The target is glutathione S-transferase 3, mitochondrial, from *Macrostomum lignano*, and the binder is an 87-residue minibinder.

Target sequence: MRFLDAINAVNPHLQNGLPKDYGWVVLAGTGGFVVNMHLARQVGLARKKFGVEYPTMYSDSSKEFNCVQRSHQNYLENAPFFYFLLAFGGLQAPRCSAACGALYLLGRIAYARGYSSGDPKKRMRGAFGYIGLLGLLINTLLLGGRMIRAGCGK
Starting binder sequence: SEEERRRRKEALREAFEEFERKARENEEEIANRVVRGALKFIEAFEGGEFSEEEEEEAERALRRGFRFQFRVFLAEARRQLDEYLEQ

Co-folded model of the target and the binder:
């Protein structure tokens, strides 16, 4: 029995082998493009404000610029993991995973805004996004487990 | 039989309502466990020693995130149950 056949049996109105409501997962993922645009813009504004020219990644003299830059780089470093968990967690539970993804992305924005506030502890205001990431991880693990059991013929 | 299938659906509805009631009654206890686990995850993942103020801020944010996801989870579970029961 193939995984797509099992998905179709549970959700008979699938388009192209994806679960019903997977469109919410796709839209949540496009939110990551918007988040990247926002964070990249914040770096550009910070370069102008603090006099940090391209191609300098981190300034020797501006901690505030470095926090803005680190926020964007940290987002990019984790984006592949986020998209993997979103895409596969979405196969397990599309609406829940889309909500988790949106929560994670909002958390990344709040994290970056907290960094730029002048009080570094305020970056933790975005910590709520990790609840979303954990939810995506759980859904992905549940999917993987179900796929393994299906492969064992039961 | 059709009557047996109807009886099973009614039992499932009652079981879900009991599950939902207990989940809501224990929301804060579940939140405490989830938030504690998430804090350990964040500390390990980011590789930092967080000040007590940072930890307190993170706990508040995580609790807000949990309350949101908890309600989304219950709403989605109810929606899936209702869809199944209408079949």
């Amino acid at each position: 029995m193939r995984f797509l056949d099992a998905i179709n049996a549970v959700n008979p109105h699938l388009q192209n082998g994806l679960p019903k409501d997977y469109g919410w997962v796709v839209l949540a993922g496009t939110g990551g493009f918007v988040v990247n645009m926002h964070l990249a813009r914040q770096v550009g504004l910070a370069r102008k404000k603090f006099g940090v020219e391209y191609p300098t990644m981190y300034s020797d003299s501006s901690k505030e610029f470095n926090c803005v830059q680190r926020s964007h780089q940290n987002y990019l470093e984790n984006a592949p993991f986020f998209y993997f968990l979103l895409a596969f967690g979405g196969l397990q539970a599309p609406r829940c995973s889309a909500a988790c993804g949106a929560l994670y992305l909002l958390g990344r924005i709040a994290y970056a805004r907290g960094y730029s506030s002048g009080d570094p502890k305020k970056r933790m205001r975005g910590a709520f996004g990790y609840i979303g990431l954990l939810g995506l991880l759980i859904n992905t693990l549940l999917l993987g487990g179900r796929m393994i059991r299906a492969g064992c013929g039961k | 039989s059709e009557e047996e299938r109807r009886r099973r659906k009614e039992a499932l509805r009652e079981a879900f309502e009991e599950f939902e009631r207990k989940a809501r009654e224990n929301e804060e206890e579940i939140a405490n466990r989830v938030v504690r686990g998430a804090l350990k995850f964040i500390e390990a993942f980011e590789g930092g020693e967080f000040s007590e103020e940072e930890e307190e801020e993170a706990e508040r944010a995580l609790r807000r995130g949990f309350r949101f996801q908890f309600r989304v989870f219950l709403a989605e579970a109810r929606r899936q149950l209702d869809e199944y029961l209408e079949q």

Every structure described here is computed, and the effect of each sequence change is inferred from how a structure prediction model rates the resulting interface; nothing has been measured.

## Step 1: F45Q and F50L

Both changes sit near the end of the binder's first interface helix. F45 lies on that helix and makes only slight contact with N78 and Y130 of the target. F50 is in the loop that follows, against the target's M124. The changes put a polar amide at 45 and a smaller, non-aromatic side chain at 50.

The F45Q/F50L form of the binder is predicted to grip the target more tightly. Q45 now hydrogen-bonds to the target's N78, and L50 keeps the contact with M124, where the binder's I42 and E46 join it. A plausible reason is that an amide suits polar N78 better than a phenyl ring does, though the two changes are not tested apart. Both carry forward, so the parent sequence now has Q45 and L50.

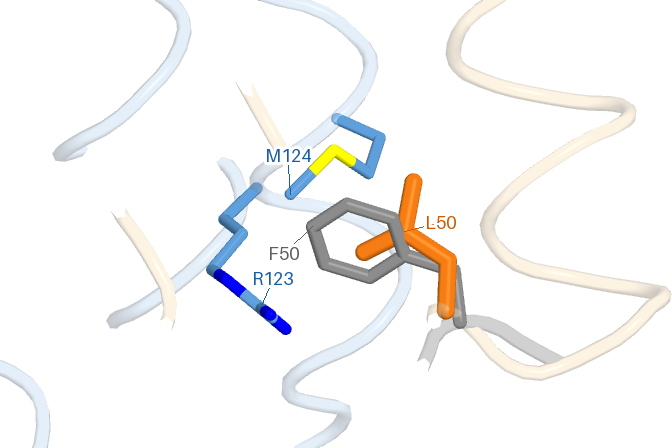
Close-up of F50L, with the old side chain in gray, the new one in orange, and target residues R123 and M124 in blue. These views use one predicted model apiece and draw its polar contacts as dashes; a bond that most other predictions lack is treated as absent in the text.

## Step 2: E53D and A58R

These changes fall on the binder's second interface helix. E53 lies against the target's K121 and forms a salt bridge with it. A58 is a small residue resting on M124. E53D keeps the negative charge on a shorter side chain, while A58R swaps a methyl group for a long, positively charged one.

Next to the parent sequence, the E53D/A58R variant is predicted to bind the target far worse. D53 hardly reaches K121 and the salt bridge is gone. R58 touches M124 and A127, but the binder's E46 loses its salt bridge with R123 and trades its hydrogen bond to Y111 for one to Y130. The likely problem is charge: R58 adds a positive group to a region of the target already rich in them. The parent sequence stays as it was.

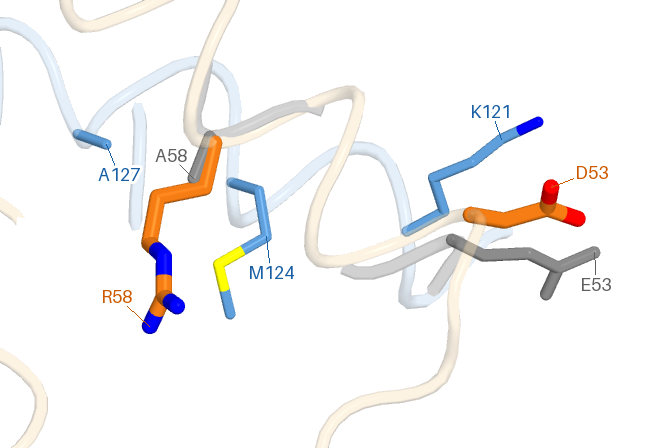
Close-up of A58R and E53D, with target residues K121, M124 and A127.

## Step 3: L62V and F66I

Both residues are on the second helix. L62 sits against A127 and I131 of the target, and F66 makes only light contact with I131. Each change gives a smaller side chain that is still nonpolar.

Given L62V and F66I, the model would expect binding that is diminished. V62 keeps both of its contacts, I66 settles more firmly against I131, and the binder's V72 and F73 pick up contacts around C96 and A99. Against that, Q45 loses its hydrogen bond to N78, and E76 loses its contact with R95. The contacts do not clearly explain the result; the smaller side chains may simply fill the space less well. Neither change is kept.

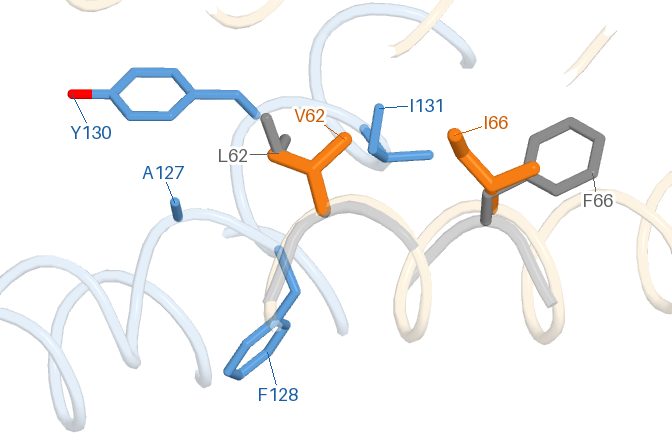
Close-up of L62V and F66I, with target residues A127, F128, Y130 and I131.

## Step 4: E46Q and E76N

E46, on the first helix, does several jobs in the parent sequence: a hydrogen bond to the target's Y111, a salt bridge with R123, and contact with M124. E76, far along the second helix, lies against R95. Both changes replace an acid with a neutral amide.

For the E46Q/E76N variant, the predicted affinity shows a loss. Q46 keeps only a hydrogen bond to R123, and N76 moves from R95 to C96. The likely reason is the loss of negative charge facing basic target residues, although the pair does not show which position matters more. The parent sequence is unchanged.

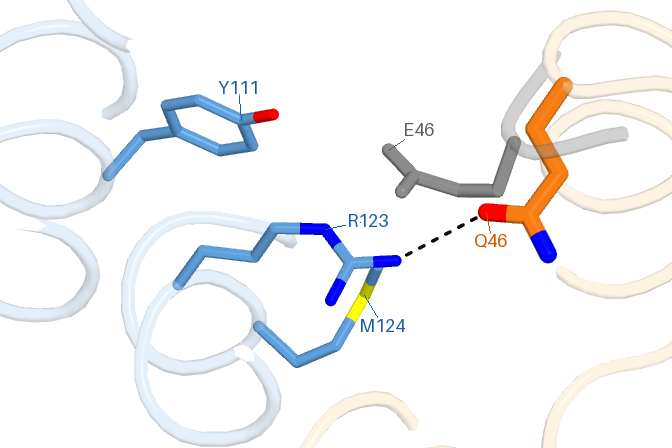
Close-up of E46Q, with target residues Y111, R123 and M124.

## Step 5: E46N, F68D and E76R

Positions 46 and 76 change again, with the same starting contacts: E46 to Y111, R123 and M124, and E76 to R95. The third change is at F68, on the second helix, whose ring rests on the target's L103. F68D puts a charged acid there, and E76R reverses the charge at 76.

The E46N/F68D/E76R form of the binder is predicted to grip the target far less tightly. N46 holds a hydrogen bond to R123 and nothing more, D68 has no steady contact, and R76 only grazes C96. The binder's L50 also loses M124, and R79 loses R95. An acid is a poor match for nonpolar L103, which may account for part of the drop, but three changes are mixed here. None is kept.

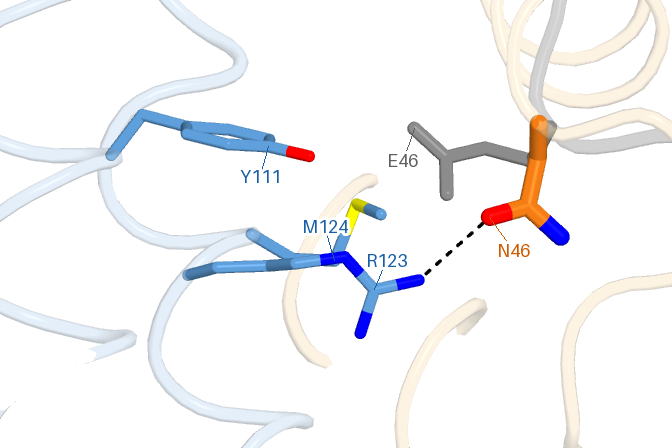
Close-up of E46N, with target residues Y111, R123 and M124.

## Step 6: Q45S and E46Y

These neighbors are on the first helix. Q45 hydrogen-bonds to the target's N78, and E46 has its contacts with Y111, R123 and M124. The changes shorten the first side chain and make the second a neutral aromatic.

Next to the parent sequence, the Q45S/E46Y variant is predicted to bind the target worse. S45 reaches nothing steadily. Y46 keeps the hydrogen bond to Y111 and the contact with M124 but has no charge to offer R123, and the binder's I42 and L50 both come away from M124. The missing salt bridge is a reasonable suspect, with the lost N78 contact as another. The parent sequence stands.

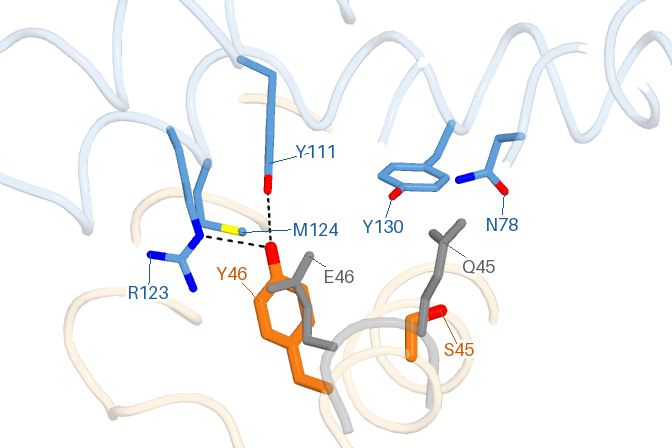
Close-up of E46Y and Q45S, with target residues N78, Y111, R123, M124 and Y130.

## Step 7: I42S and G65N

I42, on the first helix, lies against M124 and Y130 of the target. G65, on the second helix, has no side chain and passes close to L103, F128 and I131 with only light contact. I42S removes most of a greasy side chain, and G65N adds a polar one where there was none.

Given I42S and G65N, the model would expect binding that is much diminished. It no longer places either residue with confidence, so there are no new contacts to read. The inference is that polar groups fit badly beside these largely nonpolar target residues. Both changes are dropped.

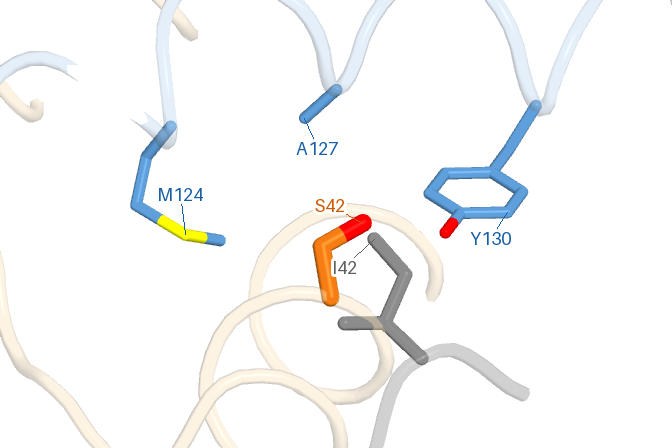
Close-up of I42S, with target residues M124, A127 and Y130.

## Step 8: E57L and Y84V

E57, on the second helix, contacts M124 and R125 of the target and forms a salt bridge with R125. Y84, near the end of the same helix, has no steady target contact. Both positions become aliphatic.

For the E57L/Y84V variant, the predicted affinity shows a gain. L57 turns to K121, the binder's E54 adds contact with M124, and V72 reaches C96 and A99. The cost is real: the salt bridge with R125 goes, as do E83's salt bridge with K20 and E76's contact with R95. The contacts alone do not explain why the balance is favorable. Both changes carry forward, so the parent sequence now also has L57 and V84.

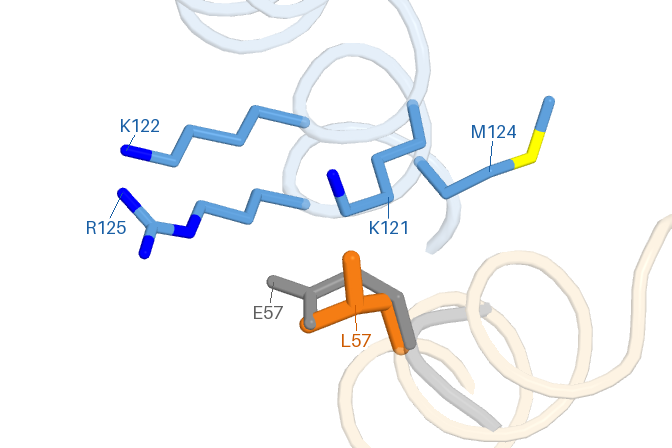
Close-up of E57L, with target residues K121, K122, M124 and R125.

## Step 9: F41L, E54K and V72A

F41, on the first helix, rests on the target's Y130. E54, at the start of the second, touches K121 and M124 and forms a salt bridge with R123. V72, further along, fits against C96 and A99. The changes trim F41 and V72 and reverse the charge at 54.

The F41L/E54K/V72A form of the binder is predicted to grip the target far less tightly. L41 keeps Y130 and adds L134, but A72 loses its contacts and K54 now sits near R123 with the same charge. That repulsion is the most obvious fault, though the other changes may contribute. The parent sequence stays.

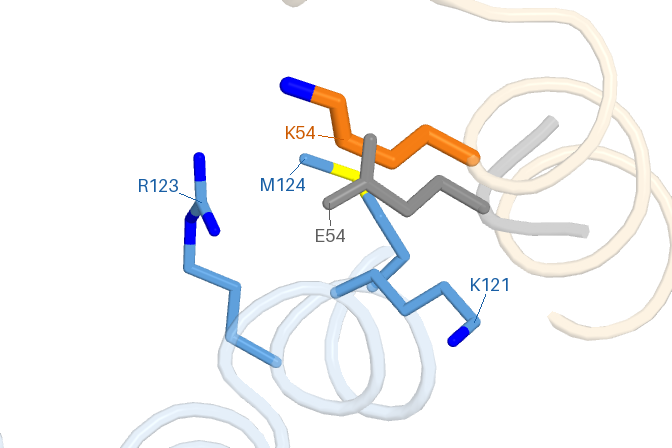
Close-up of E54K, with target residues K121, R123 and M124.

## Step 10: A58V and G65E

Both positions have been altered before, with other partners. In the parent sequence, A58 touches M124, and G65 lies lightly near L103, F128 and I131 of the target. A58V adds modest bulk, while G65E adds a long, charged side chain.

Next to the parent sequence, the A58V/G65E variant is predicted to bind the target far worse. Neither new residue is placed with confidence, so the contacts are silent. A charged group beside nonpolar L103, F128 and I131 is the likelier source of trouble, but the pair does not isolate it. Neither change is kept.

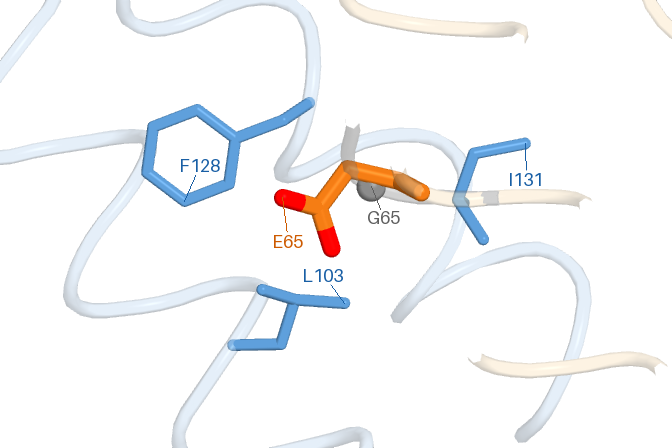
Close-up of G65E, with target residues L103, F128 and I131.

## Step 11: V34M and F68W

V34, on the first helix, only lightly meets I131 and L134 of the target. F68, on the second, sits on L103. Both changes enlarge a nonpolar side chain.

Given V34M and F68W, the model would expect binding that is essentially unaltered. M34 makes fuller contact with I131 and L134, and W68 covers A99 as well as L103. Meanwhile, V72 lets go of C96 and A99, and E46 loses M124. Gains and losses may roughly cancel. With no clear advantage, the parent sequence is retained.

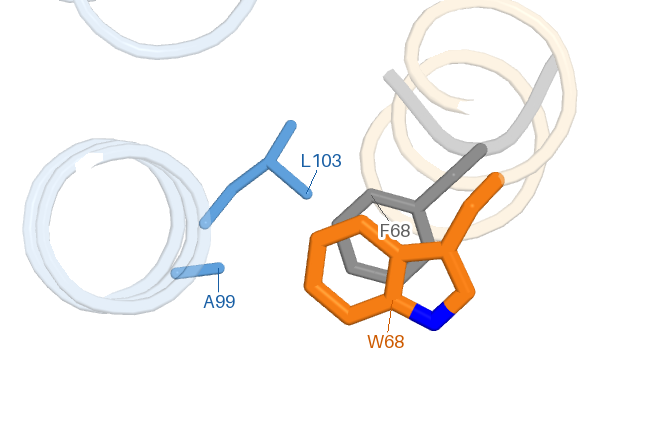
Close-up of F68W, with target residues A99 and L103.

## Step 12: Q45N, E53A and E54Q

Q45 now makes only light contact with the target's N78. E53 has its salt bridge with K121, and E54 has one with R123 while also touching K121 and M124. The changes shorten the amide and remove both acids.

For the Q45N/E53A/E54Q variant, the predicted affinity shows a loss. A53 still touches K121, and Q54 still touches K121 and M124, but both salt bridges are gone. N45 shifts to a faint contact with Y130, and L50 loses M124. Losing two negative charges opposite basic residues is the likely reason. The parent sequence is unchanged.

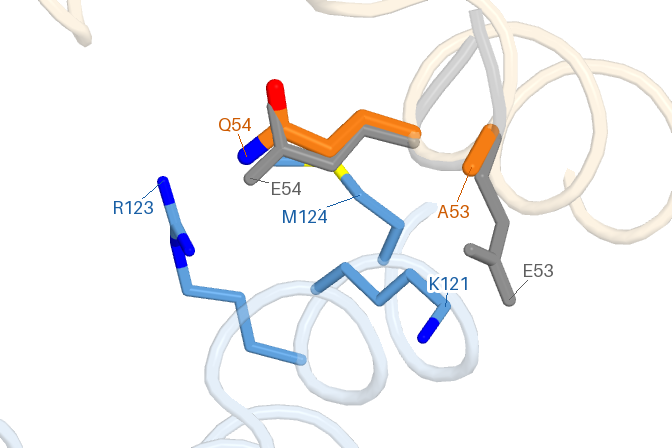
Close-up of E54Q and E53A, with target residues K121, R123 and M124.

## Step 13: I42H and L57Q

I42 lies against M124 and Y130 of the target, and L57 against K121. Both greasy side chains become polar.

The I42H/L57Q form of the binder is predicted to grip the target less tightly. H42 keeps both contacts and even gains a hydrogen bond to Y130, while Q57 moves to M124 and R125. Elsewhere, E46 loses M124 and V72 loses A99. The added hydrogen bond evidently does not make up for the rest, perhaps because nonpolar surface is lost at both positions. Neither change is kept.

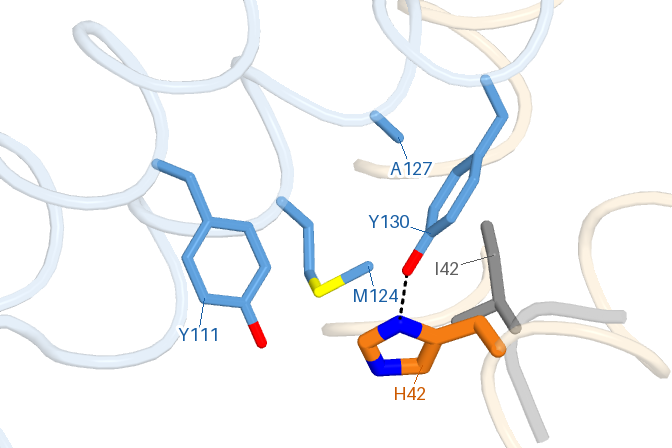
Close-up of I42H, with target residues Y111, M124, A127 and Y130.

## Step 14: F41M and A61Q

F41 rests on the target's Y130. A61, on the second helix, touches R125, A127 and F128. F41M gives up the aromatic ring, and A61Q adds a longer, polar side chain.

Next to the parent sequence, the F41M/A61Q variant is predicted to bind the target about equally well. M41 moves to L133 and L134, and Q61 keeps all three of its contacts. The binder's Q45 gains Y130, and L57 trades K121 for M124, while Q69 gains L103 but loses its hydrogen bond to the backbone of I131. The contacts are reshuffled with no clear net benefit, and the parent sequence stays.

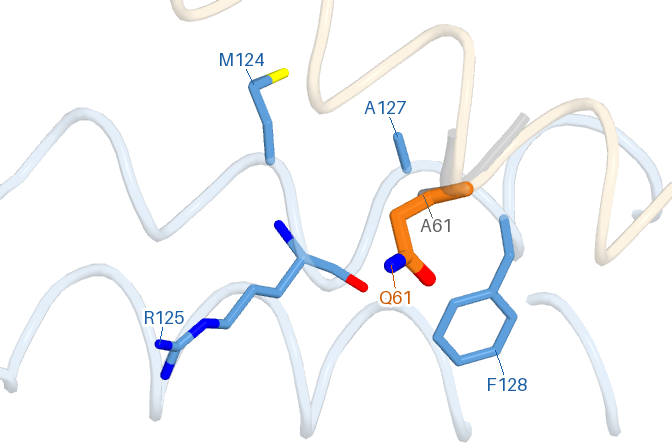
Close-up of A61Q, with target residues M124, R125, A127 and F128.

## Step 15: E29A, L39V and Q69V

E29 and L39, both on the first helix, have no steady contact with the target. Q69, on the second, lies against I131 and hydrogen-bonds to its backbone. Q69V gives up that hydrogen bond for a compact nonpolar side chain.

Given E29A, L39V and Q69V, the model would expect binding that is improved. V69 touches both C100 and I131, and F68 adds A99. The binder's E46 loses Y111 and M124, and F73 loses C100. A nonpolar side chain plausibly suits the surface around C100 and I131, but the other two changes could also matter. All three carry forward into the parent sequence.

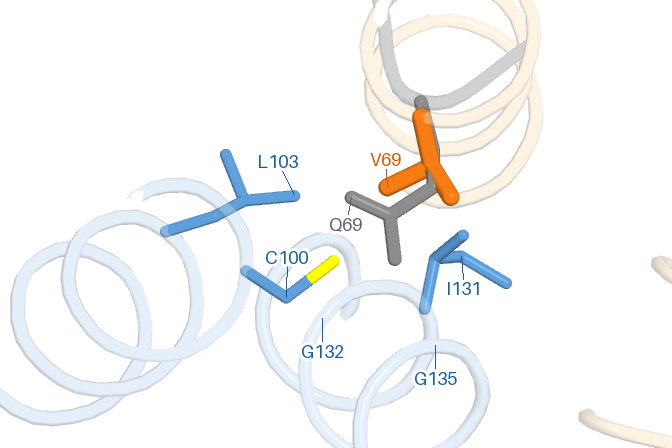
Close-up of Q69V, with target residues C100, L103, I131, G132 and G135.

## Step 16: A58Y and F66V

A58 touches M124 of the target, and F66 only brushes I131. A58Y installs a large aromatic side chain in place of a very small one, and F66V trims a ring to a short aliphatic group.

For the A58Y/F66V variant, the predicted affinity shows a loss. Y58 reaches M124 and A127, V66 sits more firmly on I131, and L57 gains M124. Yet F41 loses Y130, and both I42 and L50 lose M124. The bulk of Y58 may be crowding its neighbors out. The parent sequence is kept.

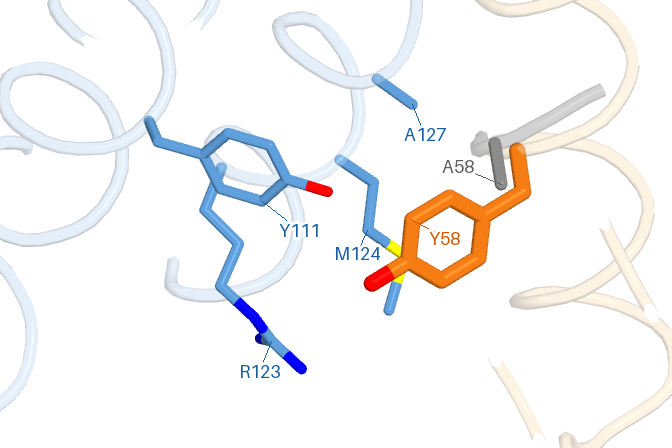
Close-up of A58Y, with target residues Y111, R123, M124 and A127.

## Step 17: A61G and L62P

These adjacent residues are in the second helix. A61 touches R125, A127 and F128 of the target, and L62 touches A127 and I131. The changes bring in glycine and proline.

The A61G/L62P form of the binder is predicted to grip the target far less tightly. G61 retains only a faint contact with F128, while P62 touches A127, F128 and I131. Since P62 has contacts enough, the likelier cause is the helix itself, which both glycine and proline tend to destabilize. Neither change is kept.

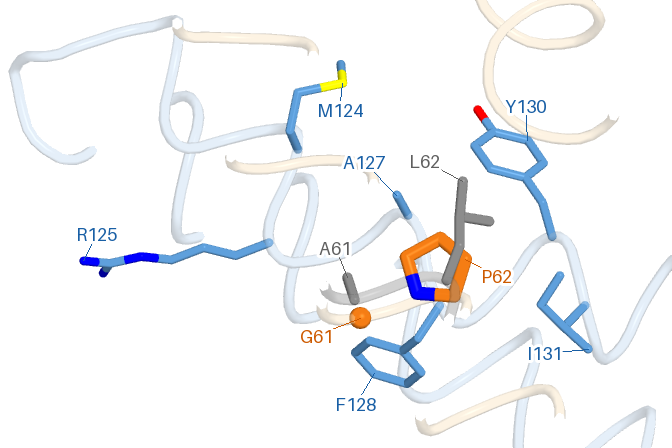
Close-up of L62P and A61G, with target residues M124, R125, A127, F128, Y130 and I131.

## Step 18: L62K, F73R and R79E

All three residues are on the second helix. L62 touches A127 and I131 of the target. F73 is surrounded by C96, G135, I138 and N139. R79 lies against R95, a residue of like charge. Two changes add positive charge, and the third reverses R79 to an acid.

Next to the parent sequence, the L62K/F73R/R79E variant is predicted to bind the target worse. E79 forms salt bridges with K20 and R95, and E46 regains Y111. K62 keeps its contacts, but R73 holds only A93 and C96, and I42, V69 and V72 each lose a contact. Replacing the F73 ring with a charged chain probably costs more than the new salt bridges return. The parent sequence stays.

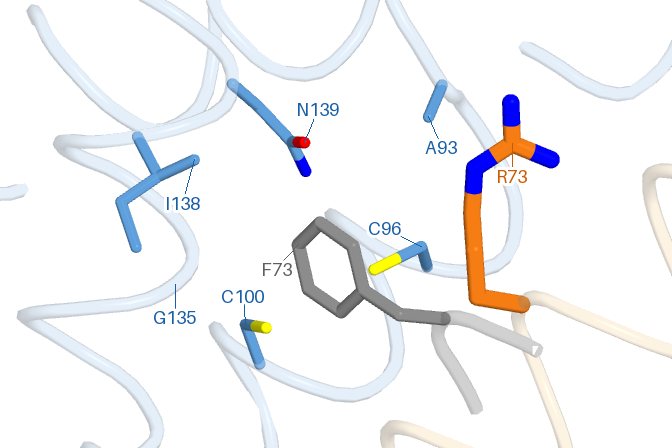
Close-up of F73R, with target residues A93, C96, C100, G135, I138 and N139.

## The final design

The best design is the parent sequence as it stands after step 15. It carries E29A, L39V, F45Q, F50L, E57L, Q69V and Y84V, and is predicted to bind far better than the starting sequence.

Final binder sequence: SEEERRRRKEALREAFEEFERKARENEEAIANRVVRGAVKFIEAQEGGELSEEEEELAERALRRGFRFVFRVFLAEARRQLDEVLEQ

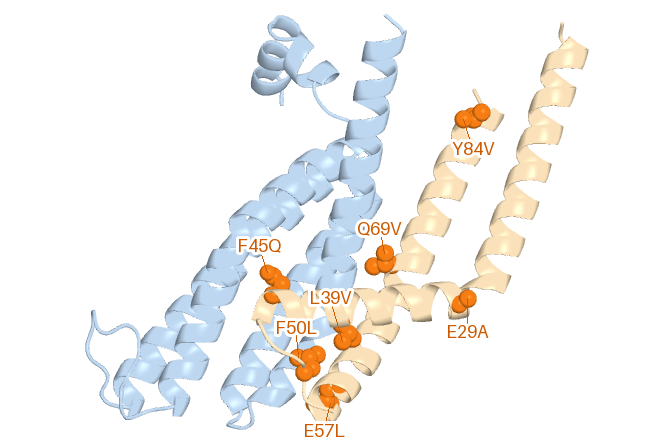
The whole final complex, with the target in pale blue, the binder in pale orange, and the side chains that differ from the start as orange spheres.

## What this target wants from a binder

The predictions favor a binder whose second helix offers a nonpolar face to the target. L62, F68, V69, V72 and F73 carry it, meeting C96, A99, C100, L103, A127 and I131. Position 68 seems to accept either F or W, while an acid there appears only in a much weaker variant. Position 73 favors an aromatic ring over a charged chain, though that rests on one combined test. On the first helix, I42 does best as a greasy residue against M124 and Y130; the variants with serine or histidine there are both predicted to be weaker.

Around K121 and R123, the predictions favor acids. E46, E53 and E54 supply them, and every variant that neutralizes, shortens or reverses one of these is predicted to bind less well, always alongside other changes. More acid is not always better, however: E57L gives up a salt bridge with R125 in a variant predicted to improve.

Size matters where the helix runs close to the target. Arginine, valine and tyrosine at 58 all appear in weaker variants, so alanine is the safer choice, and glycine at 65 looks similarly hard to replace. Position 61 is more forgiving, since glutamine is tolerated there. The predictions also advise against glycine and proline within the second helix, and against added positive charge near the target's basic residues. R79, which faces R95, remains an open question: an acid there forms salt bridges, but it has not been tried alone.